# Fitting a minibinder to a Streptosporangium RICIN domain

The site on this RICIN domain-containing protein from Streptosporangium posed a mixed chemical problem. Tryptophans and aliphatic side chains lay among polar groups and loops rich in glycine, so a binder had to cover greasy surface while leaving hydrogen-bonding groups with partners. The structures here, like the changes in binding, came from a computational model assessing predicted interfaces, and none was measured.

Target sequence: MLGKIIRTALAGLIMATTLSAITTTPAQATAAYRHFKSTWANRCLSVQGGSTSNGAFVVEWGCNTTPEQKWYWSGQNIVNAKSGKCLTSDSLSRAVIWDCHDWEAPEQDWWLSSRGPQGSGEWAVVNYKTGRLLGVSLSGPTRVALYKTEVDPEGSLTTWDIYAVA

Starting 76-residue minibinder: MSDKGDKDVTITKIATVKDKDGNEGEVAITFHYRQSAKTGKLYPGDFTIKAVDPKKPLTFAQNKDAYRIAIEMLLN

Predicted starting complex, target first:
């Protein structure tokens, strides 16, 4: 199974970037840490209790500067800065952290679907294995849920403001 | 989702990718946007990743790095 993105291109504006040693400095090549802030709850994606253990629940929590609320992209993986573990949909479609696999593991692969125009910063975060969307759990104040699209058709619970942090 | 009169717009950017051994490759990342006929604003859609040199296909690790770079470009 290929993990490549299957998409079609049409003619349009082309922006060519000339690559040089200056444009490839380590600082520009480093993945930025980001908050994922729920637009509904106005709280940040975090890990329950700051845990670094496999199976720890991913939760929403008041946005702060702690490393368990910082995430970075590694390929299609979303990695927790504190634990180095991957955002994962478990077998019950619960959002957890788990050791990042060095093989193709679609339960740990995510893509972004736009919730607004370029520059809005607002996205849906979609699990590759299930097609479910990361969202706010209405049944528990600290947990994040994975929704089928038809459960949240207007995206009110499944929209995230994703922005860079230190 | 799309209104009548909206159009597809593409933007291609070139980037350098690496595997875990530091082997470099060049990729063309083509971003697709839907441009609103009403507002002119661009709404991101899918993107595609292709090696610039077809004789040097990307390794698995280089493809993963290309995806990370594409995501970072969308998020910046």
């Amino acid at each position: 199974m290929l993990g490549k993105i299957i998409r079609t291109a049409l003619a349009g504006l082309i922006m060519a970037t000339t690559l040089s040693a200056i444009t490839t400095t380590p600082a520009q090549a480093t993945a930025a840490y980001r908050h994922f802030k729920s637009t509904w709850a106005n709280r940040c994606l975090s890990v329950q209790g700051g845990s670094t253990s496999n199976g720890a629940f991913v939760v929403e929590w008041g946005c702060n500067t702690t490393p368990e609320q910082k995430w970075y992209w590694s390929g299609q993986n979303i990695v927790n800065a504190k634990s180095g573990k991957c955002l994962t949909s478990d077998s019950l479609s619960r959002a957890v952290i788990w050791d990042c696999h060095d093989w193709e593991a679609p339960e740990q692969d995510w893509w972004l679907s736009s919730r607004g125009p370029q520059g809005s910063g607002e996205w849906a975060v979609v699990n590759y294995k299930t097609g479910r969307l990361l969202g706010v759990s209405l049944s528990g104040p600290t947990r994040v849920a994975l929704y089928k699209t038809e459960v949240d058709p207007e995206g009110s619970l499944t929209t995230w403001d994703i922005y860079a942090v230190a | 989702m799309s209104d009548k009169g909206d159009k597809d717009v593409t933007i291609t950017k070139i980037a350098t990718v690496k595997d875990k051994d530091g082997n470099e490759g060049e990729v063309a990342i083509t971003f697709h946007y839907r441009q609103s006929a009403k507002t002119g604003k661009l709404y991101p859609g899918d993107f595609t990743i292709k090696a610039v040199d077809p004789k040097k296909p990307l390794t698995f690790a280089q493809n993963k790095d290309a995806y990370r770079i594409a995501i970072e470009m969308l998020l910046n």

The binder began with its third strand along the target's Ser114 to Gln118 segment and its helix across the target's Arg34, Trp73, Leu112 and Trp123. Each round was compared with the working design, the best up to that point.

## The second and third strands

Round 1 changed the binder's histidine 32 to valine, and the variant ranked about the same. Neither side chain on this second strand held a lasting contact with the target. As the binder resettled, its Lys64 gained a hydrogen bond to target Asn77 and its Ile71 left target Leu112. The edit was not kept.

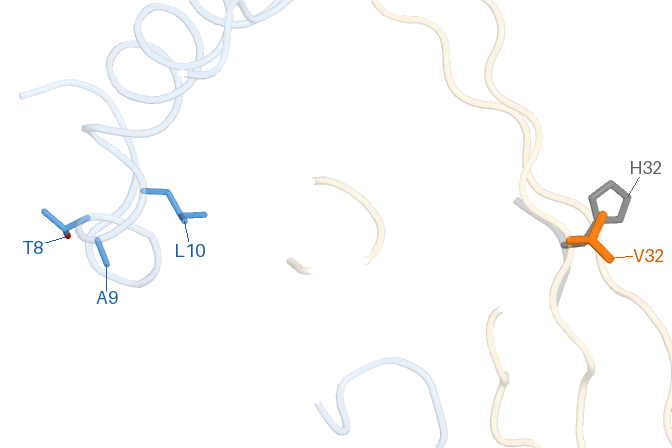
Histidine 32 to valine near target Thr8, Ala9 and Leu10, with the old side chain gray, the new one orange and target residues blue. The close-ups each come from a single predicted structure, whose polar contacts are dashed; the discussion ignores those that don't recur across predictions.

In round 2, phenylalanine 47 to arginine was expected to hurt binding and was dropped. This third-strand position engaged the target in neither form, but the binder moved and its Lys64 lost touch with target Gly75. Replacing a hydrophobic ring with a charge may have disturbed the binder's own packing.

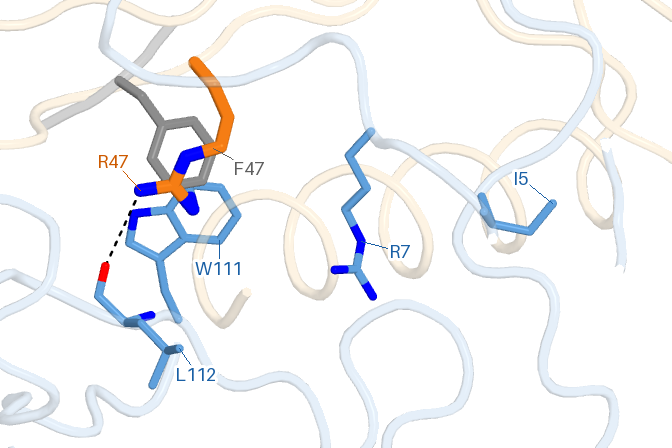
Phenylalanine 47 to arginine, with target Ile5, Arg7, Trp111 and Leu112.

Leucine 42 to tyrosine, in round 3, ranked far worse. Leu42, also on the third strand, had formed a backbone-to-backbone hydrogen bond with target Gln118, whereas the variant could not be placed reliably. Tyrosine has the same backbone groups, so its bulkier ring perhaps prevented the strand from settling. Leucine stayed.

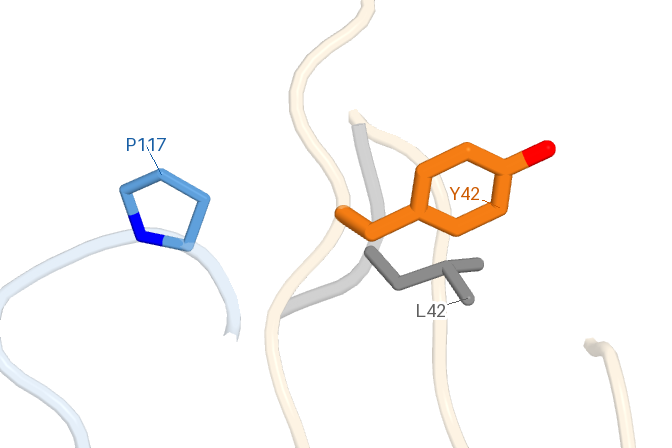
Leucine 42 to tyrosine, overlaid on the earlier pose beside target Pro117.

## The helix and the sheet

Round 4 took leucine 74 to alanine, with no appreciable change in predicted binding. This helix residue kept its backbone hydrogen bond to target Gln118 but no longer reached target Trp123, and binder Ile71 slipped off target Leu112. The leucine side chain therefore seemed dispensable, although removing it brought no advantage and the edit was set aside.

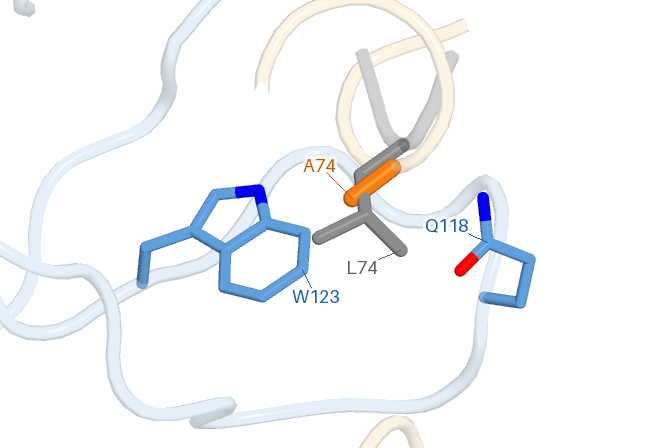
Leucine 74 to alanine near target Gln118 and Trp123, with the old binder overlaid on the new pose.

Histidine 32 to phenylalanine followed in round 5 and was predicted to diminish binding greatly. No trustworthy arrangement of the complex emerged, although His32 had made no persistent target contact. Since valine had been tolerated, the larger ring may have been the difficulty, but the contacts could not establish this. Histidine remained.

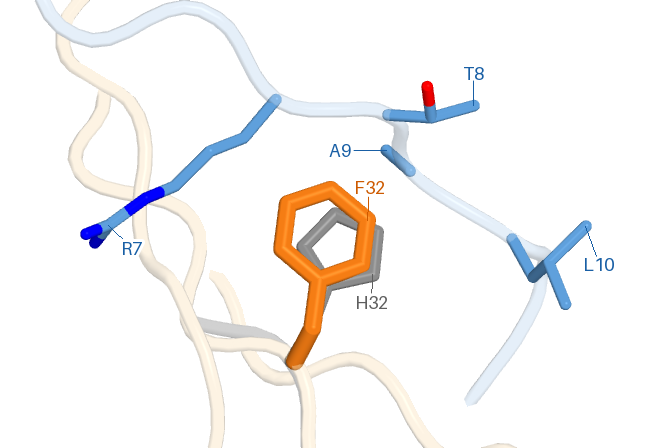
Histidine 32 to phenylalanine, overlaid on the earlier pose with target Arg7, Thr8, Ala9 and Leu10.

Round 6 changed tyrosine 43 to tryptophan, which ranked better. Both third-strand rings rested against target Gly116 and Pro117, though the binder's position adjusted. Glycine leaves its backbone exposed and proline offers a nonpolar ring, so the broader indole plausibly covered the same patch more fully. Trp43 entered the working design.

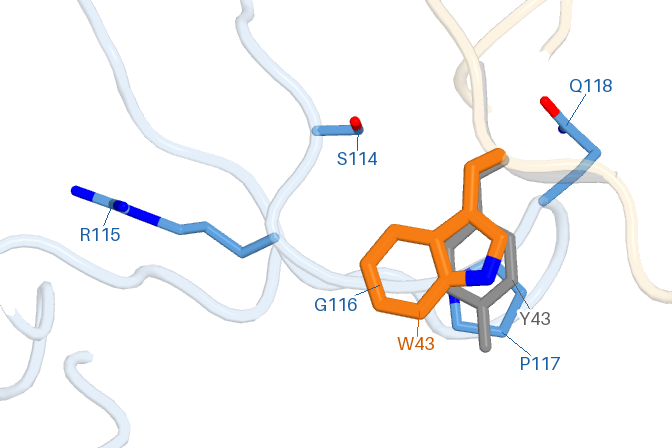
Tyrosine 43 to tryptophan along target Ser114 to Gln118, with the old binder overlaid on the new pose.

Round 7 combined leucine 42 to serine with leucine 75 to isoleucine, and the pair was expected to hurt. Ser42 preserved the backbone bond to target Gln118. In the helix, Leu75 had touched target Arg34, Trp73, Leu112, Trp123 and Ile162, but Ile75 retained only Arg34 and Trp123. Binder Ile71 also lost target Leu112. Isoleucine branches closer to the backbone and may have filled this pocket poorly, though a cost from serine could not be excluded. Both edits were discarded.

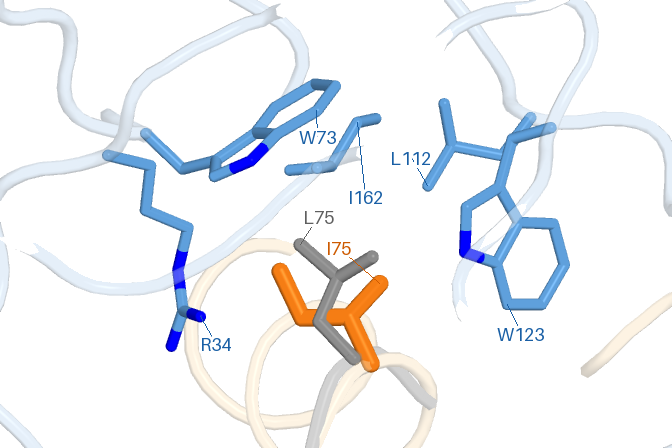
Leucine 75 to isoleucine among target Arg34, Trp73, Leu112, Trp123 and Ile162, with the old binder overlaid on the new pose.

Aspartate 8 to lysine and threonine 10 to serine, made together in round 8, were predicted to boost binding. Neither first-strand position contacted the target consistently, before or after. The binder shifted, but its contacts did not explain the gain, and neither the charge reversal nor the lost methyl group could be credited alone. Both were carried forward.

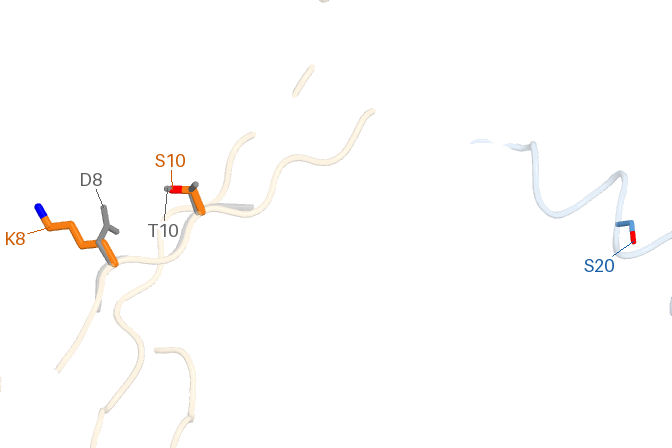
Aspartate 8 to lysine and threonine 10 to serine, with target Ser20.

In round 9, tyrosine 33 to phenylalanine left the ranking essentially unchanged. Without its hydroxyl, the second-strand ring still lay against target Gln118 and also reached target Ile22. In the adjusted complex, binder Lys64 formed a salt bridge with target Asp109, and the backbone of binder Leu75 hydrogen-bonded to target Arg34. These additions brought no net predicted benefit, so tyrosine was retained.

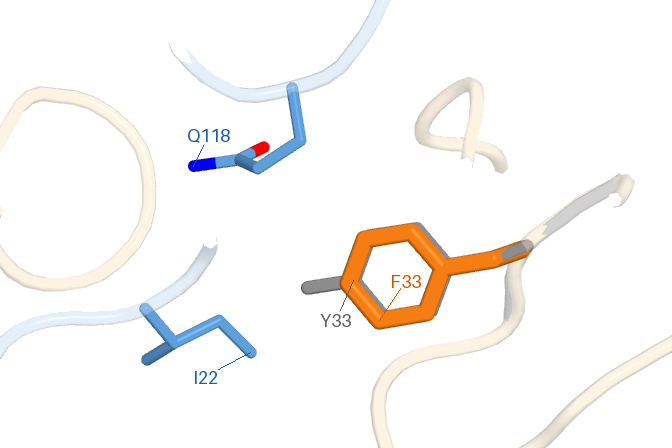
Tyrosine 33 to phenylalanine with target Ile22 and Gln118, the old binder overlaid on the new pose.

## The helix face

Round 10 changed leucine 75 to lysine and ranked far worse. Leucine had occupied the largely hydrophobic pocket around target Trp73, Leu112, Trp123 and Ile162, while the lysine variant had no dependable bound position. Burying a positive charge there, next to target Arg34, was probably costly. The edit was rejected.

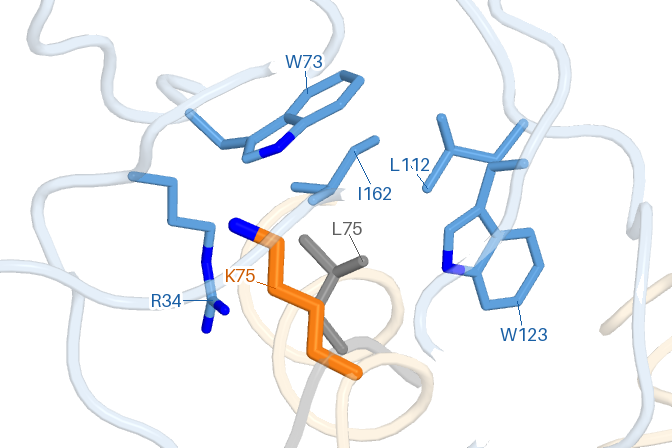
Leucine 75 to lysine, overlaid on the earlier pose among target Arg34, Trp73, Leu112, Trp123 and Ile162.

Lysine 64 to leucine and isoleucine 71 to threonine, paired in round 11, were expected to hurt severely. Lys64 had lain against target Gly75, and Ile71 against target Trp73 and Leu112. With both replaced, the binder's placement became uncertain. One edit removed a charge beside a polar loop and the other put a hydroxyl against hydrophobic surface, so either could have been responsible. Neither was kept.

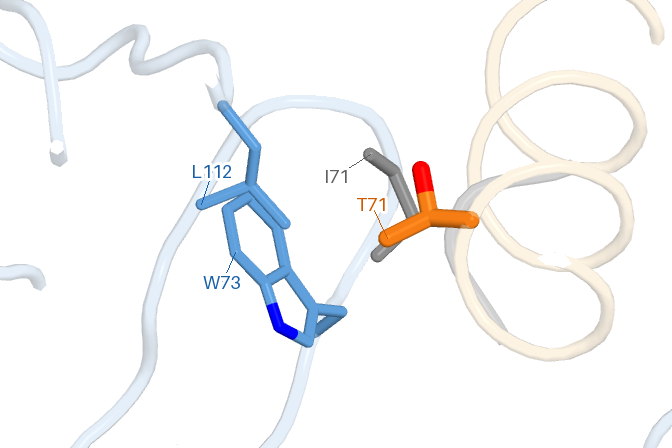
Isoleucine 71 to threonine, overlaid on the earlier pose beside target Trp73 and Leu112.

For round 12, tyrosine 67 to lysine was predicted to boost binding. Tyrosine had leaned on target Gly75 and Gln76 and hydrogen-bonded to the backbone of target Trp110. Lysine still lay along Gly75 and Gln76, but bonded to Gln76 instead. Binder Ile71 meanwhile traded target Leu112 for Gln76. A flexible chain with a hydrogen-bond donor at its tip apparently suited this loop better than a rigid ring. Lys67 joined the working design.

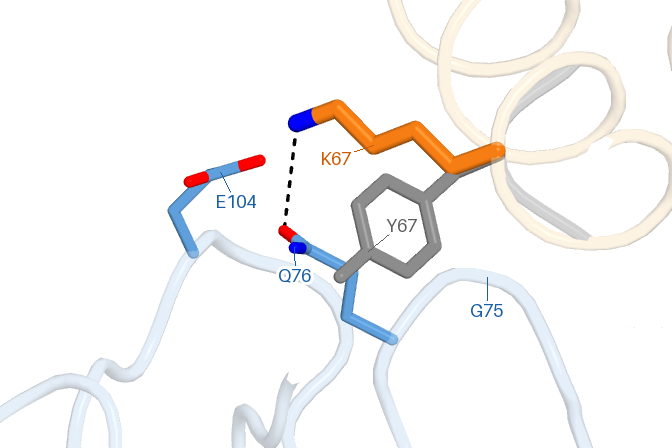
Tyrosine 67 to lysine with target Gly75, Gln76 and Glu104, the old binder overlaid on the new pose.

Round 13 changed lysine 67 to alanine, and this variant ranked worse. Alanine still touched target Gln76 but lost both the hydrogen bond and the contact with target Gly75. Lysine's advantage thus seemed to involve its own reach and polar tip, beyond simply removing tyrosine's bulk. Lysine stayed.

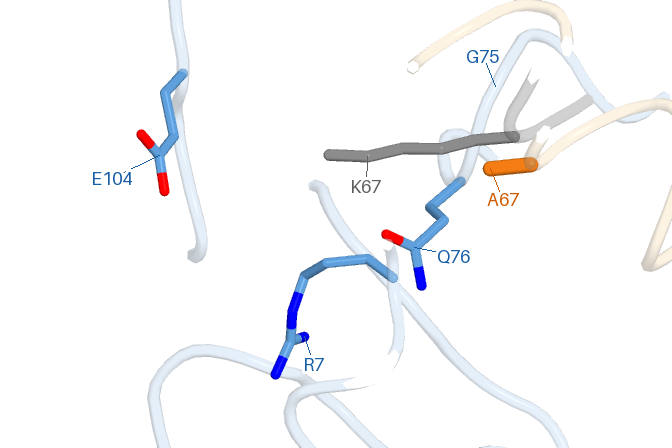
Lysine 67 to alanine, with target Arg7, Gly75, Gln76 and Glu104.

With leucine 75 to tyrosine in round 14, predicted binding diminished sharply. Tyrosine kept contact with target Arg34, Trp123 and Ile162 and hydrogen-bonded to Trp73, but lost leucine's close fit against Trp73 and Leu112 as the binder moved. The new bond apparently could not compensate for a large, polar-tipped ring in a pocket suited to leucine. The edit was dropped.

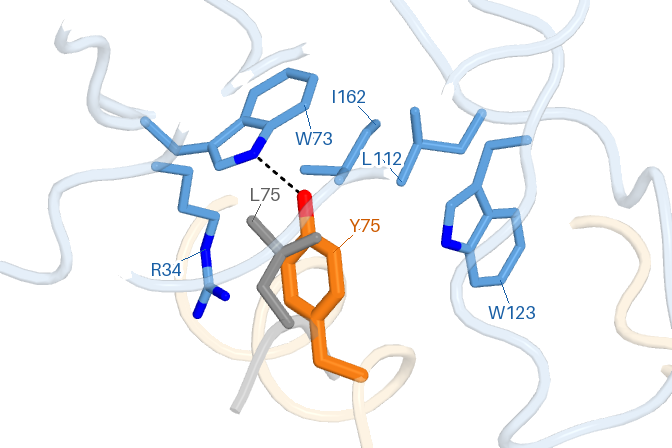
Leucine 75 to tyrosine among target Arg34, Trp73, Leu112, Trp123 and Ile162.

## The first strand

Alanine 15 to leucine, in round 15, was expected neither to help nor to hurt. Neither residue stayed in contact with the target. The binder repositioned and its Phe60 met target Asp102, without evident benefit, so alanine remained.

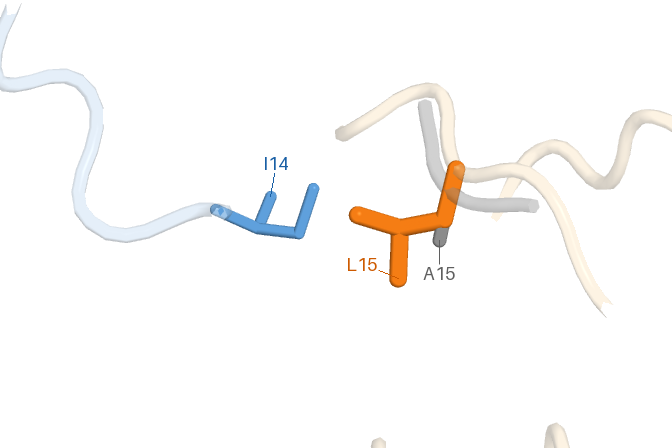
Alanine 15 to leucine with target Ile14, the old binder overlaid on the new pose.

## The whole interface

The best design overall was the one from round 12, carrying Lys8, Ser10, Trp43 and Lys67. It ranked far better than the start, and its interface was predicted with confidence.

Final sequence: MSDKGDKKVSITKIATVKDKDGNEGEVAITFHYRQSAKTGKLWPGDFTIKAVDPKKPLTFAQNKDAKRIAIEMLLN

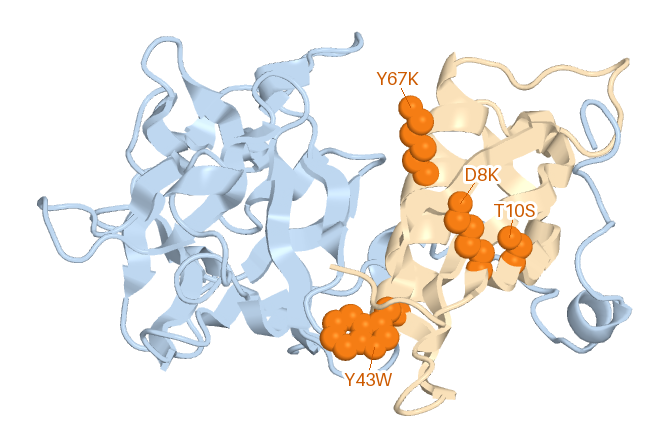
The final complex, with the target pale blue, the binder pale orange and side chains that differ from the start as orange spheres.

Along the binder's third strand, the predictions favored a broad aromatic at position 43, where tryptophan finally covered target Arg115, Gly116 and Pro117. Backbone hydrogen bonds from binder Leu42 to target Gln118, and from binder Pro44 to target Ser114, accompanied it.

On the helix, they favored leucine at 75, filling the pocket of target Arg34, Trp73, Leu112, Trp123 and Ile162, and a long, flexible hydrogen-bond donor at 67 for target Gln76. Binder Lys64 bonded to target Asn77 and binder Ile71 rested on target Trp73 and Gln76, although their importance was only tested jointly. The side chain at 74 seemed to matter little.

The predictions disfavored lysine or tyrosine at binder position 75, alanine at 67, tyrosine at 42, phenylalanine at 32 and arginine at 47. Positions without steady target contacts still mattered in the model, as the jointly favored Lys8 and Ser10 also showed, while extra contacts alone did not ensure a better rank.